Substitutions in a minibinder against the chloroplast ATP synthase gamma chain

The target was the chloroplast ATP synthase gamma chain: MAAMLASKQGAFMGRSSFAPAPKGVASRGSLQVVAGLKEVRDRIASVKNTQKITDAMKLVAAAKVRRAQEAVVNGRPFSENLVKVLYGVNQRVRQEDVDSPLCAVRPVKSVLLVVLTGDRGLCGGYNNFIIKKTEARYRELTAMGVKVNLVCVGRKGAQYFARRKQYNIVKSFSLGAAPSTKEAQGIADEIFASFIAQESDKVELVFTKFISLINSNPTIQTLLPMTPMGELCDVDGKCVDAADDEIFKLTTKGGEFAVEREKTTIETEALDPSLIFEQEPAQILDALLPLYMSSCLLRSLQEALASELAARMNAMNNASDNAKELKKGLTVQYNKQRQAKITQELAEIVGGAAATSG

The starting binder was: DIEEILDKVLEIVKEHDVRDKEDADELLKEIQKLLDEYNDDKYTYYVEYAILDEGDTSEFIFFITEEDEDGDEYIYAIFITYEHD

Predicted complex (target, then binder):
């Protein structure tokens, strides 16, 4: 049975976060009790609908997390093969012999910040944490006399920074339901073009590394210049080996959905010593580095999406729990007011009977 | 004009018999097609759905998100109930 609920019952309105309905109606046992009972019952129905909607949104987010995980798992053989070849070739090349434009280190006069946010809200503080981290980094770099440009990936960041004139947004990308290889390549191409043309001397990625379900932990990683080994380094100098990989999973903890990360280590073995390369190993490495960076960017987009969806699941779960507790309290209040009215009616009847009998 | 959009969505809903996921996916496509006609610089609309099963009853919840130019989001829900048997 289809029911028209949204426009006729259009009581459900939300901004980036759900606000609970006003708490509790205090009602007295008097002529106003009937009106108060109707109002409490109407609020219970509205809160029940809110609970259903937030539960539905949680289920949609959970399904999207599963698909994001599947995409990571499906891309794993390609990513693992890239890492194996990268390590094998690097064992045959001295690092000072690497002459890739993507590894070129030069004095930093211009930094490109690639800012990864979501396209949608209702994900707790997820978008705000990335935005604030970006603003803090912008101030740090500007204080050092460095020119800063932005590439915004995701509509929330793009909207925020576009309204503020100090920020120069070179390009914005909007992602669909899930990051695709094509979209990741498009972002990577923009980054590569900027760096190779020396319009940017350093490229930094600001994104949420998925570590905690309830706290966003935005991270800034250096994307360019690359190291010849393909290490991913944050701006504090902490680097992660290219062979280390992580997979996120949707799990159930205490009857609630949760997202966890499992660390896997890619087995890296030396390439067969008998292999004969048709080209110089350094030239092969030059061709591999753009592919590897595009793969890393895709994994960062997927991790950011998973973090956003986990934050949304948590926000929806909290909103649903708040609605459930409010509904529970309103139901108790409704029963109290209903019982008080029944008691008053009986007392009036008894009083009337006593008056006539005396 | 969200009231106009919701009225048209309801006309589409009335023309669909939603019994399972395949039916819901079809309805989703038709609603999104309509919403795409209303998307502009000021408002963005999209629709998603979930299925809540309780015993012999399936409830399909379609929710339409309206985002204004300030980034504020408003959610409108349509509930479709199907009783098996």
């Amino acid at each position: 049975m289809a029911a028209m609920l949204a426009s006729k019952q259009g009581a459900f309105m939300g901004r980036s976060s759900f606000a609970p309905a006003p708490k509790g109606v205090a009602s007295r046992g008097s002529l106003q009790v009937v009106a108060g009972l109707k109002e409490v019952r109407d609020r219970i129905a509205s809160v029940k609908n809110t609970q259903k909607i937030t539960d539905a949104m949680k289920l949609v987010a959970a399904a999207k997390v599963r698909r994001a995980q599947e995409a990571v798992v499906n891309g794993r053989p390609f990513s693992e093969n890239l890492v194996k070849v990268l390590y094998g070739v690097n064992q045959r090349v001295r690092q000072e012999d690497v002459d890739s434009p993507l590894c070129a280190v030069r004095p930093v006069k211009s930094v490109l910040l690639v800012v990864l946010t979501g396209d949608r809200g209702l994900c707790g503080g997820y978008n705000n944490f990335i935005i604030k981290k970006t603003e803090a980094r912008y101030r740090e770099l500007t204080a050092m006399g460095v020119k800063v440009n932005l590439v915004c990936v995701g509509r929330k960041g793009a909207q925020y920074f576009a309204r503020r004139k100090q920020y120069n947004i070179v390009k914005s990308f909007s992602l669909g339901a899930a990051p695709s290889t094509k979209e990741a390549q498009g972002i990577a191409d923009e980054i590569f073009a900027s760096f190779i043309a020396q319009e940017s001397d350093k490229v930094e990625l600001v994104f949420t590394k998925f570590i905690s379900l309830i706290n966003s932990n935005p991270t800034i990683q250096t994307l360019l210049p690359m190291t010849p080994m393909g290490e991913l380094c944050d701006v504090d100098g902490k680097c992660v080996d290219a062979a280390d990989d992580e997979i996120f999973k949707l799990t159930t903890k205490g009857g609630e959905f949760a997202v966890e990360r499992e660390k896997t280590t890619i087995e890296t073995e030396a390439l067969d010593p008998s292999l004969i390369f048709e080209q110089e190993p350094a030239q092969i490495l030059d061709a591999l580095l753009p592919l590897y960076m595009s793969s890393c960017l895709l994994r960062s987009l997927q991790e950011a999406l998973a973090s956003e969806l986990a934050a949304r699941m948590n926000a929806m779960n909290n909103a649903s729990d708040n609605a459930k507790e409010l509904k529970k309290g309103l139901t108790v209040q409704y029963n109290k007011q209903r019982q008080a009215k029944i008691t008053q009616e009986l007392a009036e009847i008894v009083g009337g009977a006593a008056a006539t009998s005396g | 004009d969200i009231e106009e959009i919701l009225d048209k969505v309801l006309e589409i809903v009335k023309e669909h018999d939603v019994r399972d996921k395949e039916d819901a996916d079809e309805l989703l496509k038709e609603i999104q097609k309509l919403l795409d006609e209303y998307n502009d610089d000021k408002y963005t609309y999209y629709v998603e759905y979930a299925i809540l099963d309780e015993g012999d009853t399936s409830e399909f919840i379609f929710f339409i998100t309206e985002e204004d130019e300030d980034g504020d989001e408003y959610i409108y829900a349509i509930f479709i109930t199907y009783e098996h048997d």

All structures and binding outcomes here were computed rather than measured.

The first mutant changed binder alanine 77, which lay on strand 3 against target Ile53, to methionine. Predicted target engagement was greatly reduced relative to the parent, the best design so far. No reliable pose emerged, suggesting too little room for a long side chain.

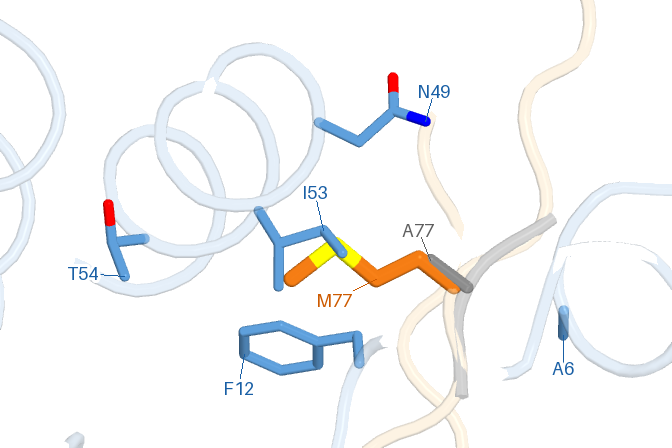
Alanine 77 (gray) to methionine (orange), overlaid on the parent's pose, with target Asn49, Ile53 and Thr54 (blue). Dashes in these pictures mark polar contacts in a single prediction; the discussion ignores those that don't recur across predictions.

Binder tyrosine 74, on strand 3 against target Met13, was changed to leucine. This mutant was expected to fall far short of the parent in binding. It could not be placed with confidence; perhaps leucine lacked the broad face that an aromatic ring offers methionine.

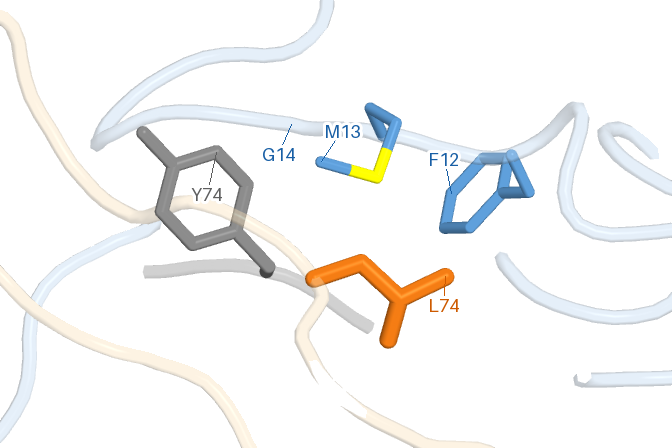
Tyrosine 74 to leucine, overlaid on the parent's pose, with target Phe12, Met13 and Gly14.

Binder isoleucine 75, which touched target Phe18, Met57 and Leu122, was changed to lysine. The predicted strength of binding shrank. The pose was uncertain, but a charge would probably be costly among these nonpolar residues.

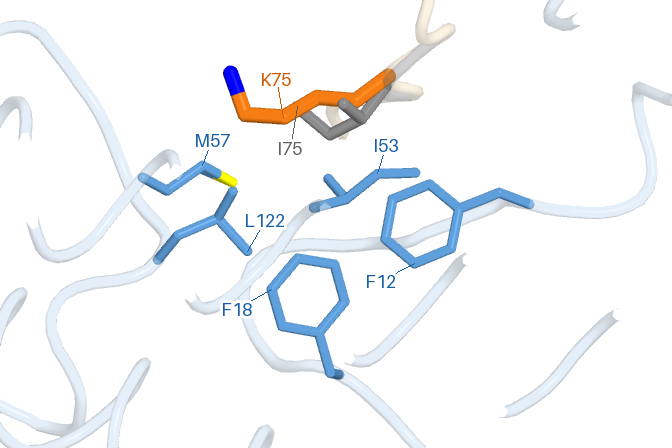
Isoleucine 75 to lysine, overlaid on the parent's pose, with target Phe18, Met57 and Leu122.

Binder alanine 77, beside target Ile53, was next changed to arginine. The modelled interface was much worse than the parent's. No convincing arrangement appeared, consistent with bulk and charge intruding on a tight nonpolar contact.

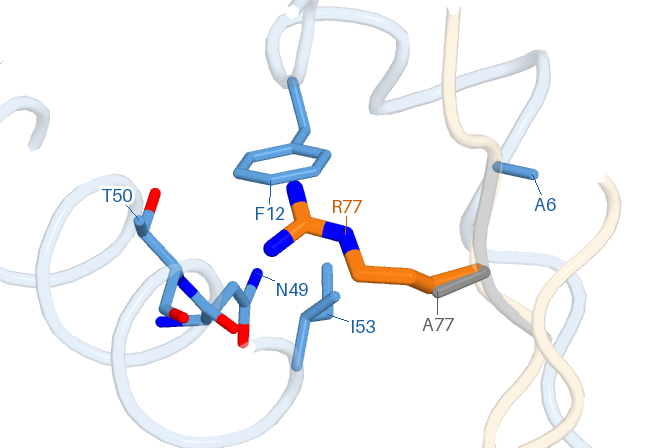
Alanine 77 to arginine, overlaid on the parent's pose, with target Asn49, Thr50 and Ile53.

Changing binder isoleucine 75 to asparagine altered the side chain facing target Phe18, Met57 and Leu122. Predicted engagement dropped sharply, with no dependable pose. Since a neutral amide suffered as well as lysine, lost hydrophobic packing was the likely common cause.

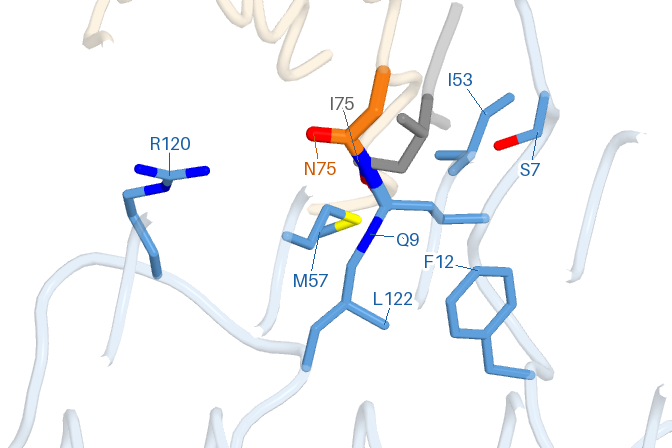
Isoleucine 75 to asparagine, with target Ile53, Met57 and Leu122.

On strand 1, binder glutamate 48 rested on target Val60 and formed salt bridges with Lys64 and Arg120. Given a change to tyrosine, the mutant was expected to bind far less well than the parent. Its placement was unresolved, plausibly because a neutral ring could not replace those charge pairs.

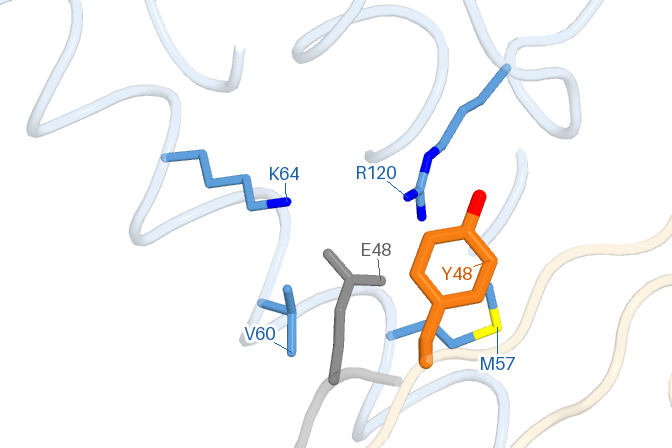
Glutamate 48 to tyrosine, with target Val60, Lys64 and Arg120.

Binder leucine 52, a strand 1 residue that only grazed target Leu59, was changed to phenylalanine. Predicted binding strength grew, and this mutant became the parent. The binder shifted, and Phe52 lay against target Asp55, Ala56 and Leu59. The larger ring apparently covered helix surface that leucine had scarcely reached.

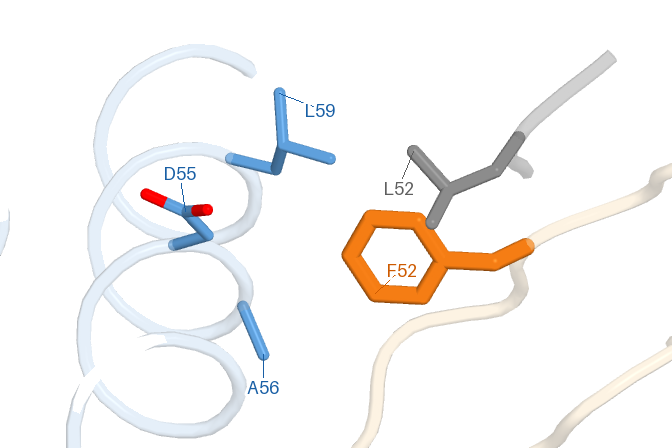
Leucine 52 to phenylalanine, with target Asp55, Ala56 and Leu59.

In this parent, binder alanine 77 still touched target Ile53 and was changed to lysine. The computed interface was far poorer, and no trustworthy pose was found. Though flexible, lysine was probably too long for the space.

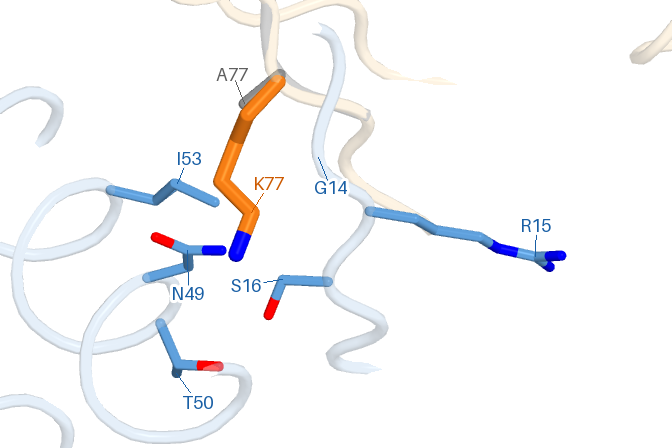
Alanine 77 to lysine, overlaid on the parent's pose, with target Asn49, Thr50 and Ile53.

On strand 2, binder glutamate 67, salt-bridged to target Arg155 and Lys156, was changed to aspartate. Predicted engagement improved, and the substitution was carried forward. Asp67 kept the same partners, while binder Thr65 gained a hydrogen bond to target Arg120. The shorter acid may have let the strand settle more favorably.

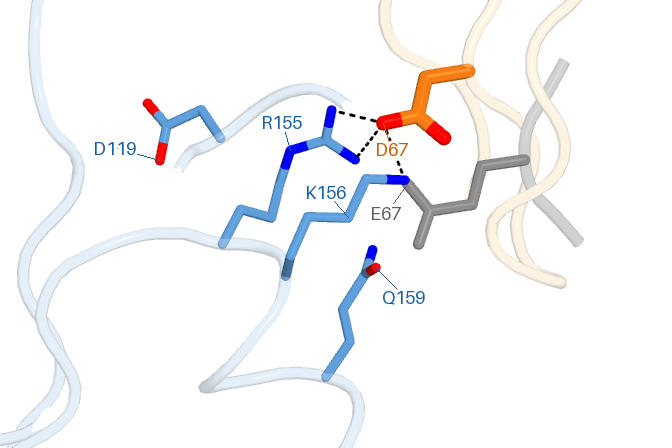
Glutamate 67 to aspartate, with target Arg155 and Lys156.

On strand 3, binder phenylalanine 79 touched target Ala3, Leu5, Asn49, Lys52 and Ile53, and shared backbone hydrogen bonds with target Ala2 and Ala3. Given a change to aspartate, binding was expected to fall short of the parent's. Asp79 formed a salt bridge with target Lys52, but the former packing and backbone bonds vanished, as did binder Ile61's contact with that lysine. The charge pair seemingly could not repay these losses.

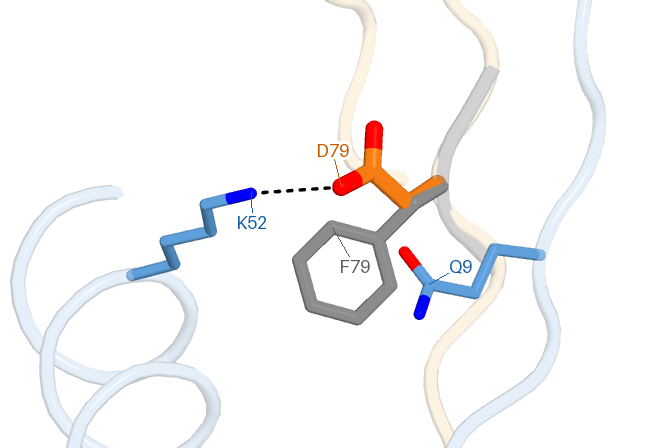
Phenylalanine 79 to aspartate, with the parent overlaid on the new pose beside target Gln9 and Lys52.

Binder phenylalanine 79, lying between the target's helix and amino-terminal segment, was then changed to histidine. Predicted binding strength shrank greatly. His79 retained only target Lys52, and binder Glu73 lost its packing against target Arg120. A smaller, more polar ring was probably a poor match here.

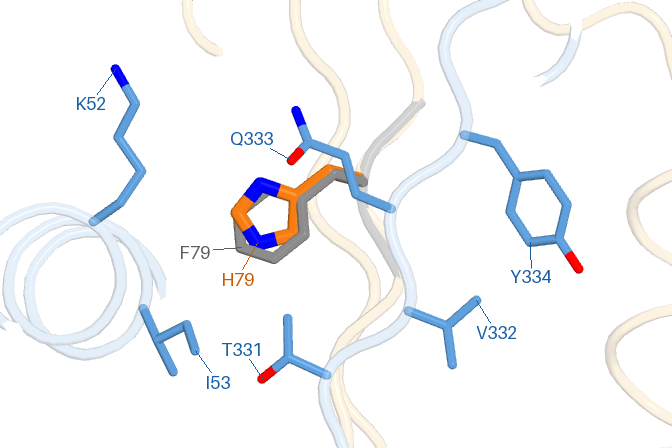
Phenylalanine 79 to histidine, with the parent overlaid on the new pose beside target Lys52 and Ile53.

Another mutant changed binder phenylalanine 79, with the same contacts, to leucine. The interface was predicted to be worse than the parent's. Leu79 merely brushed target Met1 and Lys52, suggesting that hydrophobicity without the ring's reach and shape was insufficient.

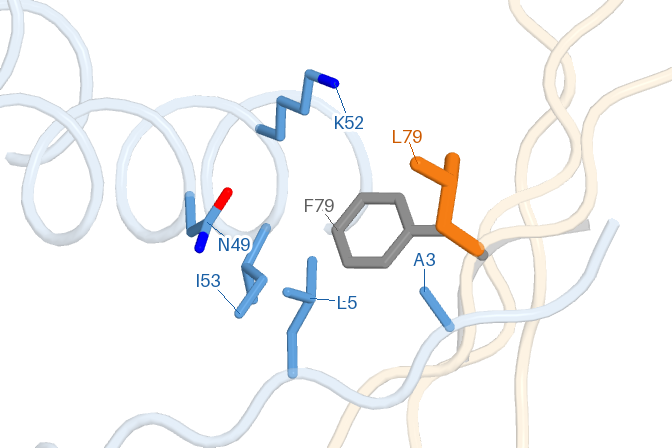
Phenylalanine 79 to leucine, with target Asn49, Lys52 and Ile53.

Changing binder phenylalanine 79 to tyrosine added a hydroxyl to the ring that met target Asn49, Lys52 and Ile53. Modelled engagement was greatly reduced. The binder moved, Tyr79 kept only Asn49, and hydrogen bonds to target Arg155 and Lys156 were lost elsewhere. The hydroxyl may have been impossible to accommodate without displacing the binder.

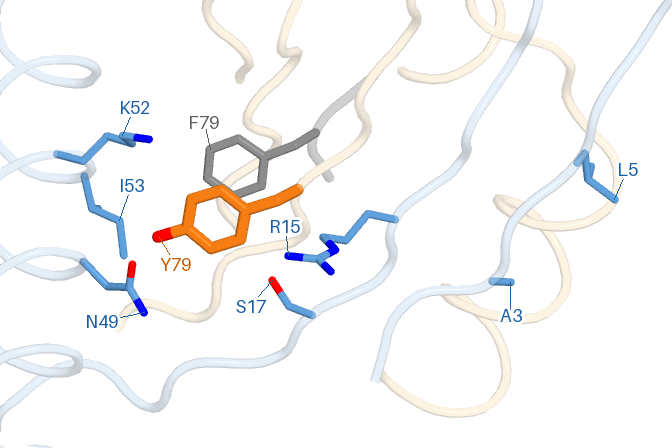
Phenylalanine 79 to tyrosine, with target Asn49, Lys52 and Ile53.

On strand 2, binder phenylalanine 63 lay against target Ala56, Met57 and Val60. Given a change to tyrosine, the mutant was expected to surpass the parent in binding, and it became the new parent. Tyr63 touched the same residues, while binder Tyr46 and Thr65 lost hydrogen bonds to target Arg155 and Arg120, respectively. The contacts did not explain the gain.

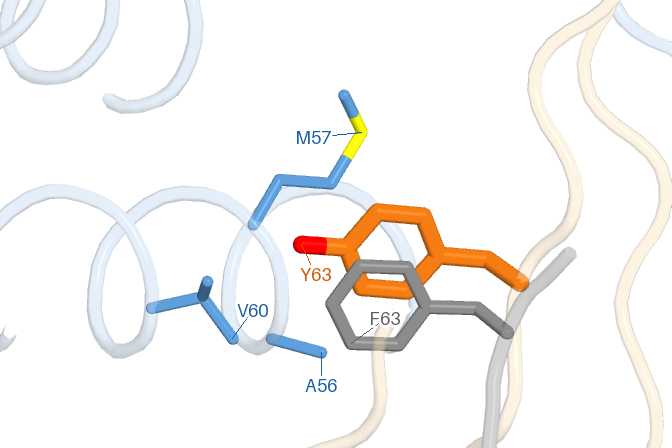
Phenylalanine 63 to tyrosine, with target Ala56, Met57 and Val60.

Binder alanine 77, still against target Ile53, was changed to glutamine. Predicted binding strength fell steeply. Gln77 reached Ile53, but the pose shifted: binder Phe79 left Ile53, and binder Asp67 and Glu73 lost salt bridges to target Arg155 and Lys156, respectively. As with the other replacements here, extra bulk probably prevented a close approach.

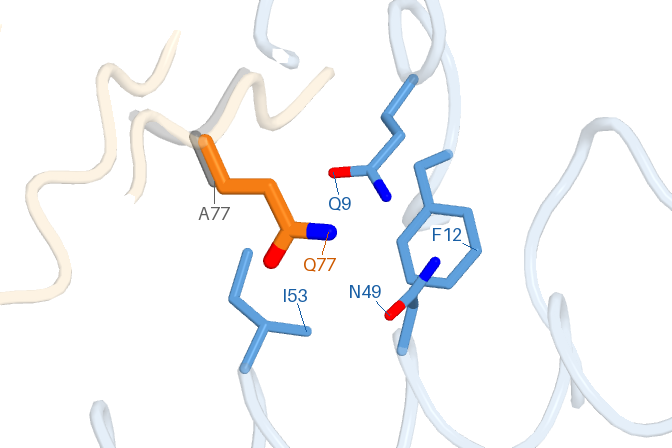
Alanine 77 to glutamine, with the parent overlaid on the new pose beside target Asn49 and Ile53.

Binder glutamate 48, which touched target Val60 and paired with Lys64 and Arg120, was changed to alanine. The computed interface was much worse than the parent's. Ala48 still met Val60, but the salt bridges were gone and the binder moved. Together with the tyrosine result, this suggested that the negative charge mattered.

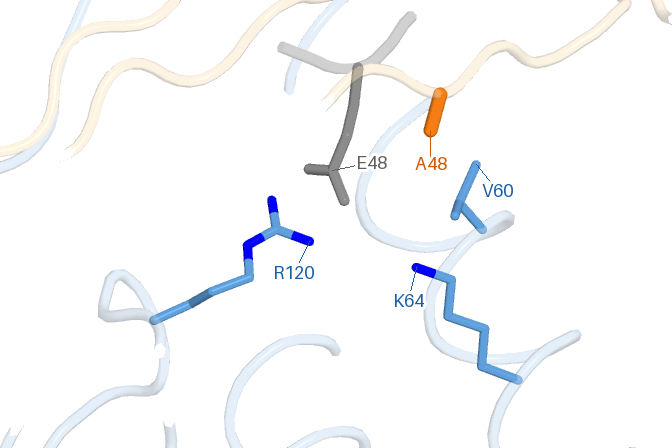
Glutamate 48 to alanine, with target Val60, Lys64 and Arg120.

The best design combined leucine 52 to phenylalanine, glutamate 67 to aspartate and phenylalanine 63 to tyrosine. It was predicted to bind far better than the starting binder, with a confidently modelled interface.

Its sequence was: DIEEILDKVLEIVKEHDVRDKEDADELLKEIQKLLDEYNDDKYTYYVEYAIFDEGDTSEFIFYITEDDEDGDEYIYAIFITYEHD

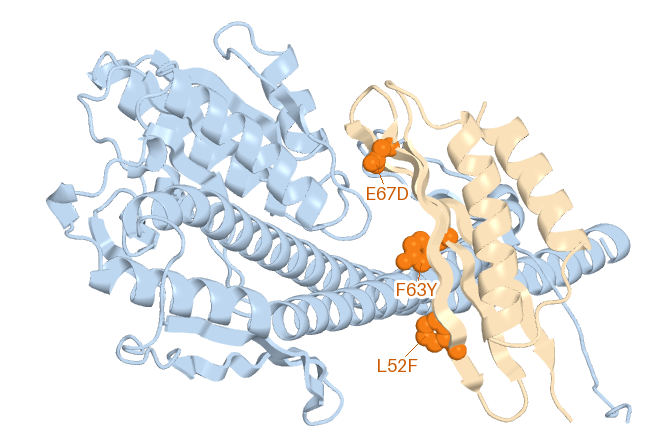
The final complex, with the target pale blue, the binder pale orange, and binder Phe52, Tyr63 and Asp67 as orange spheres.

Overall, the predictions favored binder strands that fitted closely against the target helix from Asn49 to Val60. They preferred aromatic rings at binder positions 52, 63 and 79, a small alanine at 77 opposite target Ile53, and a hydrophobic isoleucine at 75 against target Met57 and Leu122. Tyrosine was preferred to leucine at binder position 74, although its partners near the target's amino terminus varied between models. Acids suited the target's basic residues, with binder Glu48 meeting Lys64 and Arg120, and binder Asp67 meeting Arg155.

In the binder, the predictions argued against long side chains at 77, polar ones at 75, loss of the acid at 48, and every tested replacement of Phe79. Even similar rings were not interchangeable: the hydroxyl that was favored at 63 was strongly disfavored at 79.